Mutations in a minibinder against a Gemmatimonadota IPT/TIG domain-containing protein

A phenylalanine in a target loop marked one end of the binding site, beside a β-sheet surface bearing leucines, threonines and an arginine. The target was an IPT/TIG domain-containing protein from Gemmatimonadota, and the binder was a helical miniprotein of 66 residues. All structures were computer models, and effects on binding were predicted by scoring them rather than measured.

Target sequence: MRRLALCAVLLAGCGGGPTPPPSTPGDLLVTYSPGNFEAGALLLTITGGKVDNVSAVGAQQVTFTGTVPGTIRVLVIGAIVSGDLIRIRVPDLSLSADYQVRIDQVADKNTFSLIDPAGYATAVHR

Starting binder sequence: MFSAKQIKEFMKELKEMLEEYKDDDEKSFLEKLKKYVEKKAKKEGIDASSLMGLFRMMYQFLKNNQ

This is the structural model for those sequences.
Amino acid sequence: MRRLALCAVLLAGCGGGPTPPPSTPGDLLVTYSPGNFEAGALLLTITGGKVDNVSAVGAQQVTFTGTVPGTIRVLVIGAIVSGDLIRIRVPDLSLSADYQVRIDQVADKNTFSLIDPAGYATAVHR
Amino acid sequence: MFSAKQIKEFMKELKEMLEEYKDDDEKSFLEKLKKYVEKKAKKEGIDASSLMGLFRMMYQFLKNNQ
Repeated sequence: MRRLALCAVLLAGCGGGPTPPPSTPGDLLVTYSPGNFEAGALLLTITGGKVDNVSAVGAQQVTFTGTVPGTIRVLVIGAIVSGDLIRIRVPDLSLSADYQVRIDQVADKNTFSLIDPAGYATAVHR
Repeated sequence: MFSAKQIKEFMKELKEMLEEYKDDDEKSFLEKLKKYVEKKAKKEGIDASSLMGLFRMMYQFLKNNQ
């Protein structure tokens, strides 16, 4: 009488209107524009949202970690050239515009000396 | 140039040094790191400046995670 009928109505009650669309996970592409010198390593920061994975587009070695929610550090090592650099796996592609990637440090390809990062850039694309 | 296997191994070694010397201030740690890297470079026939540059970059990667 009392609990069975009520529980069935709540479970079968259509939860009201339509549910929101499910989030769509996917990859954001990060492109790289070099400055005056070829880079052998980049230190990057990803901001804007949750990151599920980071991987190289090419043959470079990529390691990432994060100790602050919404902030992920990425280390890229190898012969880094203009073009596609890394993929960022995100939980919801609809939020892609929230993500930014900053170059924190650049190391020279040959000496691994730090290079002024001015003139080096990344861009995030869906 | 450094191989994927070398980079993974170097990162592991740096993490172990950071744990071993967790009570050192940054200057003291970096002096120990430099000494370690110089010995490793000589033993393995690697350019010491390039190896130190790689370890400094990896150190900044690990340190900046607060």

The binder initially met the target mainly through helix 3, with further contacts from helix 1 and the chain ends. Each design was built on, and compared with, the best so far, called the baseline. Residues below are the binder's unless assigned to the target.

Design 1. K to L at position 8 and S to K at position 49 gave a poorer predicted binder. Position 8 had no consistent target contact with either residue, and position 49 only grazed target T111. N64 lost its backbone hydrogen bond to target R73, but the local contacts offered little explanation.

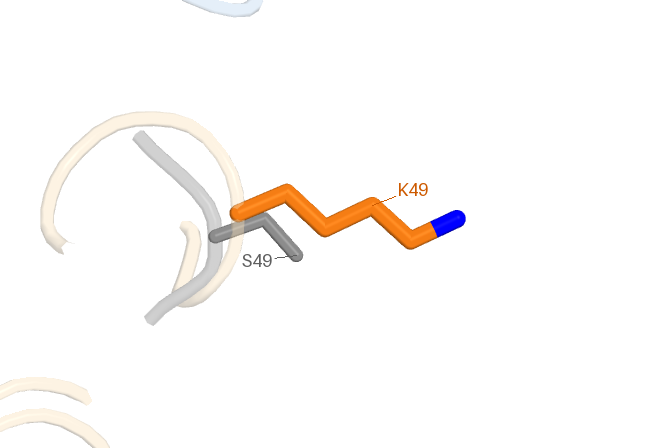
S to K at position 49, with no target residue near enough to draw; close-ups show old side chains in gray, new ones in orange and target residues in blue. Each close-up shows one of several predicted models, with close polar atoms joined by dashes; only those that persist from model to model count as bonds in the text.

Design 2. With A to Q at position 4 and F to N at position 61, the modelled interaction got weaker. F61 had rested against target L43, T63 to T65 and R73 to L75. N61 kept only target L75 and a backbone hydrogen bond to target T65, probably a poor exchange for a broad nonpolar ring. Q4 also loosened the contact with target Q61.

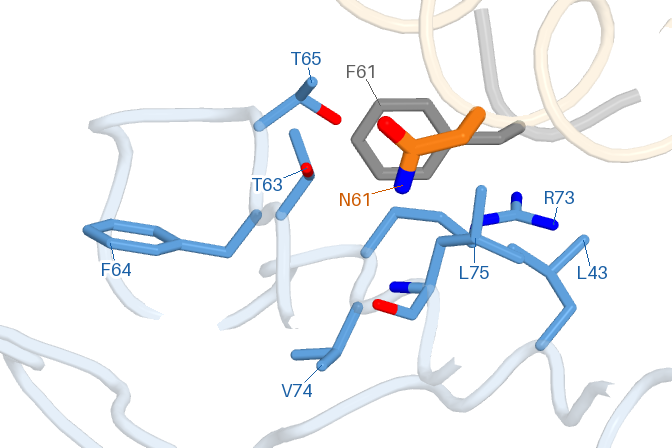
F to N at position 61, with target L43, T63 to T65 and R73 to L75.

Design 3. A to K at position 4 and N to D at position 64 left the score essentially unchanged. K4 lay against target Q61, as alanine had. D64 only brushed target R73 despite their opposite charges, and the backbone hydrogen bond disappeared. The starting design remained the baseline.

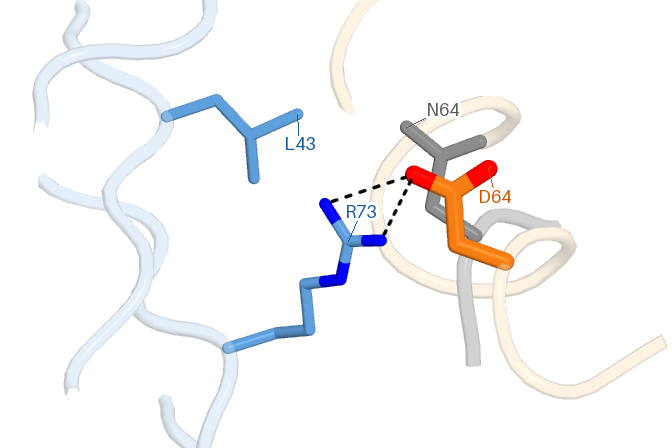
N to D at position 64, with target L43 and R73.

Design 4. M to S at position 57 and M to R at position 58 were predicted to impair binding severely, and the binder could not be placed reliably. M57 had filled a largely nonpolar patch including target A41, L42, L43, L75 and A107, while M58 touched target L75. Serine probably left that patch unfilled, and arginine may have brought charge too near it.

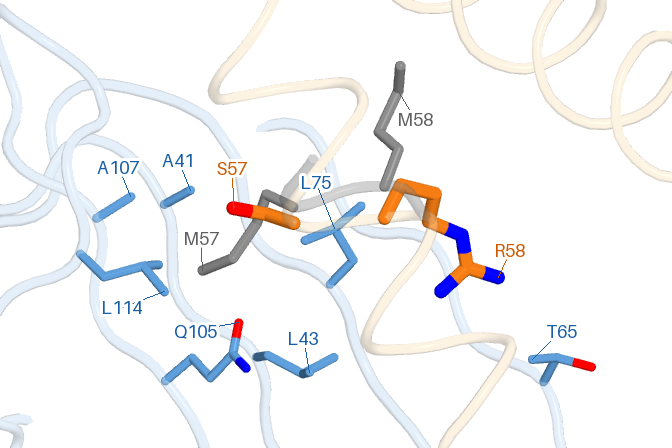
M to S at position 57 and M to R at position 58, laid onto the baseline pose near target L43, L75 and A107.

Design 5. I to L at position 7 and N to L at position 65 made no appreciable difference to predicted binding. L7 retained target Q61 and I77, and L65 retained target T65. M1 gained contact with target K109, while N64 lost its hydrogen bond. Neither mutation was kept.

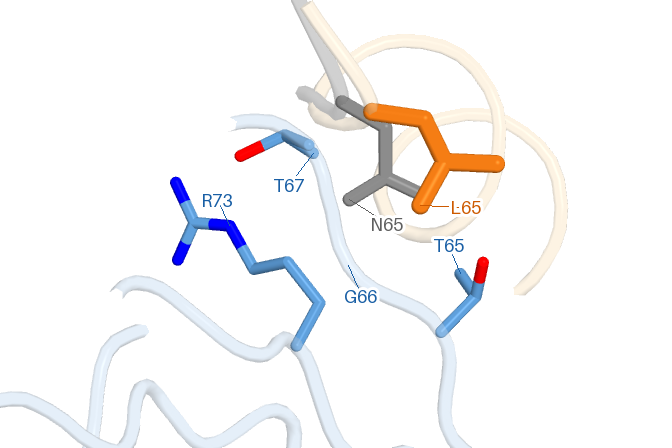
N to L at position 65, with target T65, G66, T67 and R73.

Design 6. The design with Q to K at position 60 and N to S at position 65 was superior by the score. Q60 had leaned on target Q105 and N65 on target T65, whereas both replacements made only glancing contacts, including with target R73. These lighter contacts did not explain the gain. Both mutations entered the baseline.

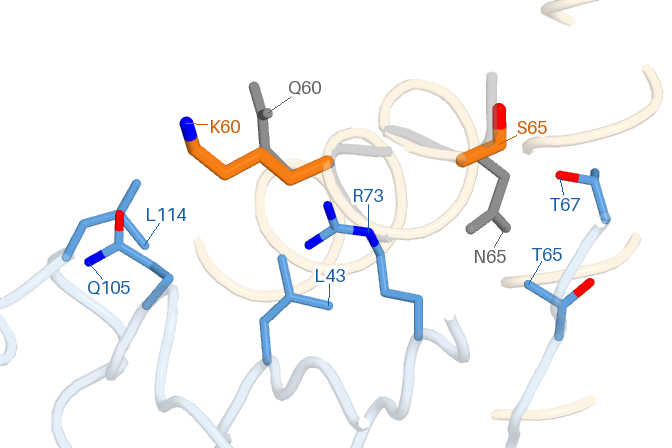
Q to K at position 60 and N to S at position 65, with target L43, T65, R73 and Q105.

Design 7. F to V at position 61 and N to D at position 64 produced a much poorer predicted binder. The shorter valine reached only target T63, R73 and L75. D64 formed a salt bridge with target R73, which apparently could not offset the missing ring.

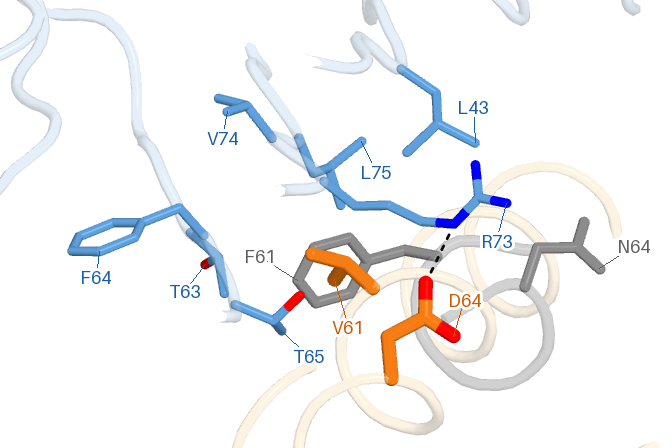
F to V at position 61 and N to D at position 64, with target T63, R73 and L75.

Design 8. M to L at position 1 and F to Y at position 61 weakened the modelled interaction. L1 kept target F112 but lost target K109, and I7 lost target Q61. Tyrosine preserved the phenylalanine's contacts and added a hydrogen bond to the backbone of target T65. The cost may have come from the N-terminal losses or from accommodating the hydroxyl.

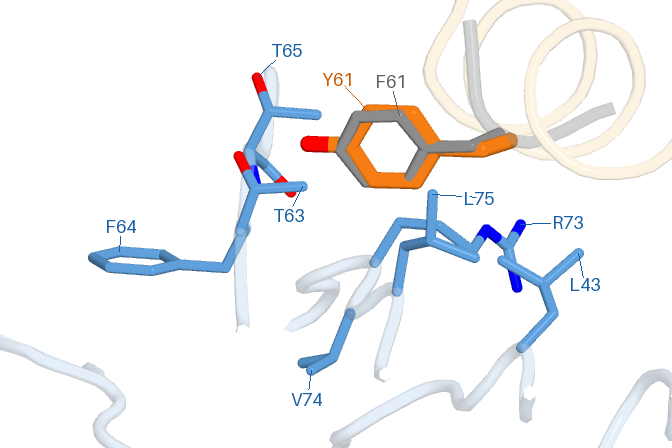
F to Y at position 61, with target L43, T63 to T65 and R73 to L75.

Design 9. K to I at position 60 with F to N at position 61 was far inferior by the score. I60 settled against target L43, but N61 retained only target L43 and L75, plus a backbone hydrogen bond to target T65. Extra nonpolar surface next door did not appear to replace the ring.

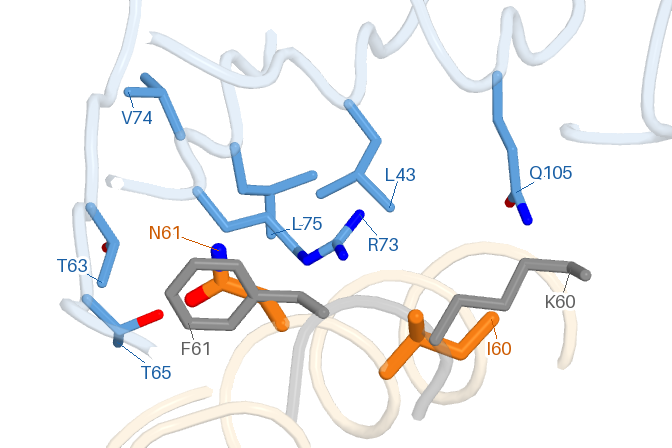
K to I at position 60 and F to N at position 61, with target L43, T65 and L75.

Design 10. After G to K at position 53 and F to Y at position 61, the modelled interaction got much weaker, and no dependable binding arrangement emerged. G53 had skimmed target F112. Tyrosine had been accommodated in design 8, so suspicion fell on the long, charged lysine, although it was not tested alone.

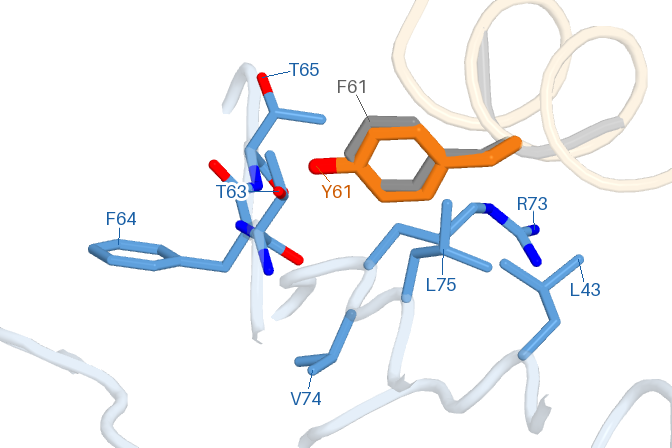
F to Y at position 61, laid onto the baseline pose near target L43, T65 and L75.

Design 11. A to S at position 4 and F to H at position 61 were predicted to impair binding. S4 loosened the contact with target Q61. H61 kept most of the ring's partners but lost target T63, and M57 lost target L75 and L114. A smaller, more polar ring probably suited this surface less well.

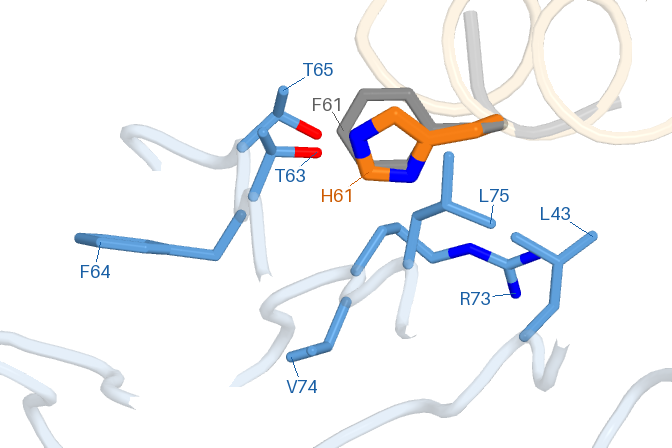
F to H at position 61, with target L43, T63 to T65 and R73 to L75.

Design 12. M to L at position 17 and N to D at position 64 gave a design inferior by the score. D64 drew closer to target R73 and made a backbone hydrogen bond, while M57 lost target L114. Position 17 had no stable target contact before or after, so any effect there was presumably indirect. The cause remained unclear.

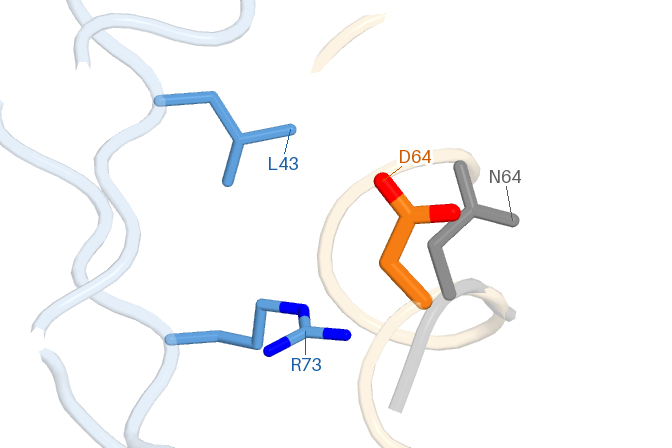
N to D at position 64, with target L43 and R73.

Design 13. F to W at position 61 and Q to F at position 66 greatly weakened the modelled interaction. W61 lost target R73 and V74, suggesting that the larger ring sat differently. F66 gave up the glutamine's faint contacts with target T67, T71 and R73.

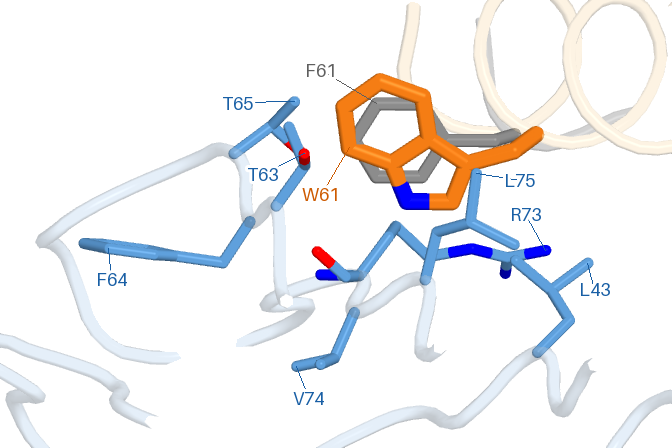
F to W at position 61, with target L43, T63 to T65 and R73 to L75.

Design 14. A to K at position 4 and G to N at position 53 gave a better predicted binder. Where glycine had only skimmed target F112, N53 rested against it and hydrogen-bonded to target S113 and the backbone of target T111. K4 reached target A59 as well as Q61. Lysine had brought no net gain in design 3, making asparagine the likelier contributor, though it was not isolated. Both mutations were carried into the baseline.

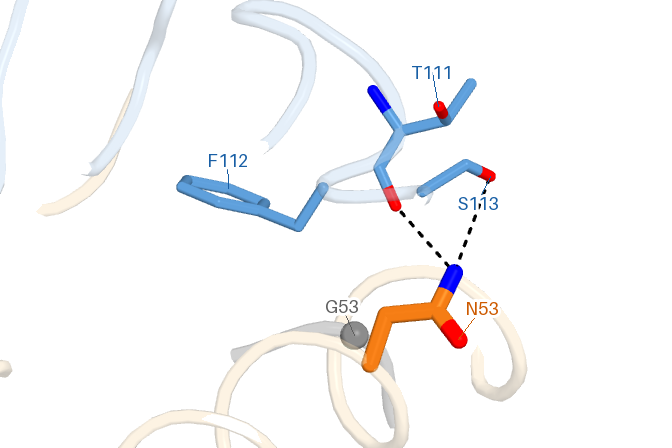
G to N at position 53, with target T111, F112 and S113.

Design 15. K to Q at position 4 and N to I at position 53 were predicted to impair binding substantially. I53 touched target F112 and L114, but its side chain could form neither hydrogen bond. Q4 lost target A59. Added nonpolar contact seemed a poor substitute for polar pairing with the loop.

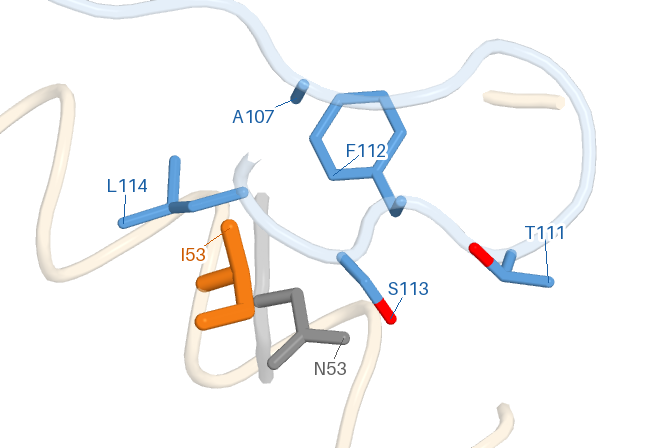
N to I at position 53, with target T111, F112, S113 and L114.

Design 16. The combination of I to V at position 7 and N to A at position 53 was far inferior by the score. V7 kept target Q61 and I77, and A53 still touched target F112. Both hydrogen bonds from position 53 vanished again, the probable cause, even though S50 gained one to the backbone of target T111.

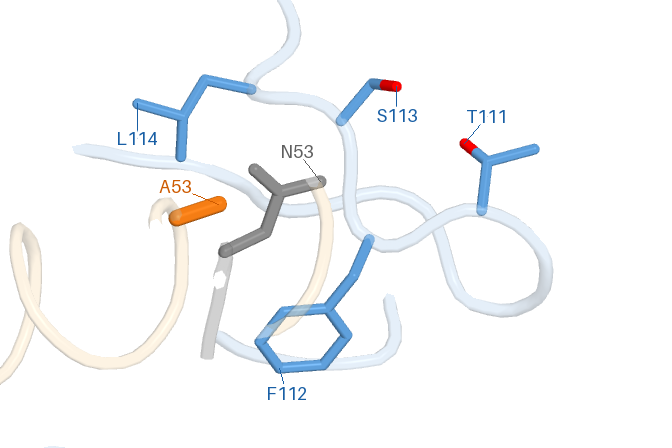
N to A at position 53, with target T111, F112, S113 and L114.

Design 17. M to E at position 1 and L to E at position 54 yielded a far poorer predicted binder, whose placement was uncertain. M1 had touched target G78, K109 and F112, and L54 had lain against target I77 and F112. Burying carboxylates against these nonpolar side chains would probably be costly.

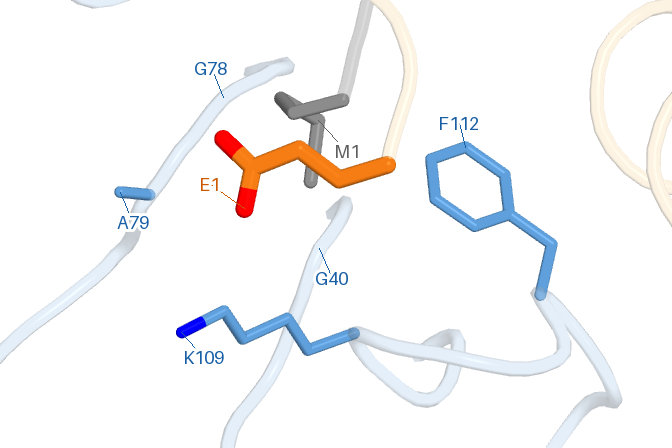
M to E at position 1, with target G40, G78, A79, K109 and F112.

Design 18. With K to F at position 4 and S to Y at position 50, the modelled interaction got much weaker. Both rings touched more of the target, F4 adding target Q60 and Y50 adding target N110 and F112. However, F2 lost target F112, L54 lost target I77 and M58 lost target L75, suggesting that the added bulk displaced existing contacts.

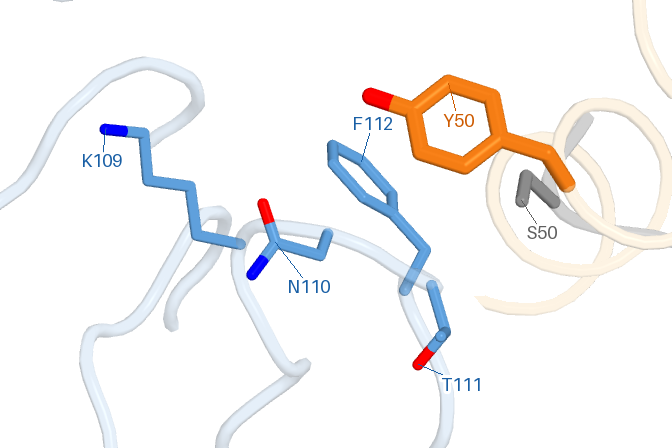
S to Y at position 50, with target K109, N110, T111 and F112.

Design 14 was the best overall, far superior to the start by the score and with a confidently modelled interface. It carried K4, N53, K60 and S65.

Final binder sequence: MFSKKQIKEFMKELKEMLEEYKDDDEKSFLEKLKKYVEKKAKKEGIDASSLMNLFRMMYKFLKNSQ

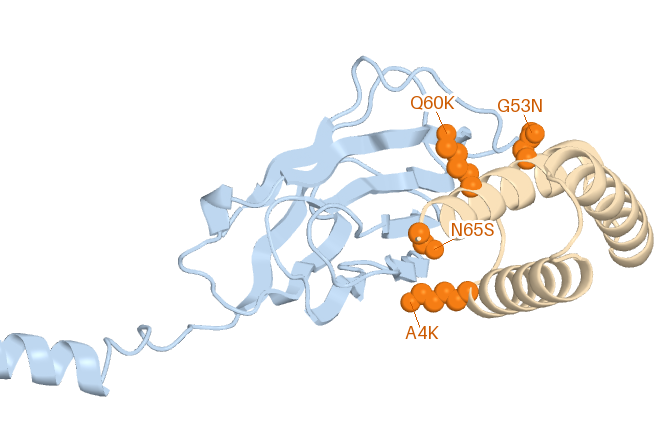
The final complex, with the target in pale blue, the binder in pale orange and side chains differing from the start as orange spheres.

Because mutations came in pairs, preferences at single positions were inferences. The predictions favored a nonpolar core on helix 3: phenylalanine at position 61 across target L43, T63 to T65 and R73 to L75, methionines at 57 and 58 around target L75, and leucine at 54 against target I77 and F112. Beside this core, they favored asparagine at 53, hydrogen-bonding to the target's T111 to S113 loop. At the edges, they favored keeping M1 and F2 against target F112, an aliphatic residue at 7 and a small one at 50, while the roles of K4, K60 and S65 were less certain. They argued against replacing F61 even with another aromatic residue, putting charge into the core, removing the hydrogen bonds at 53, or adding bulky rings at 4 and 50. No design with aspartate at 64, opposite target R73, was predicted to improve binding.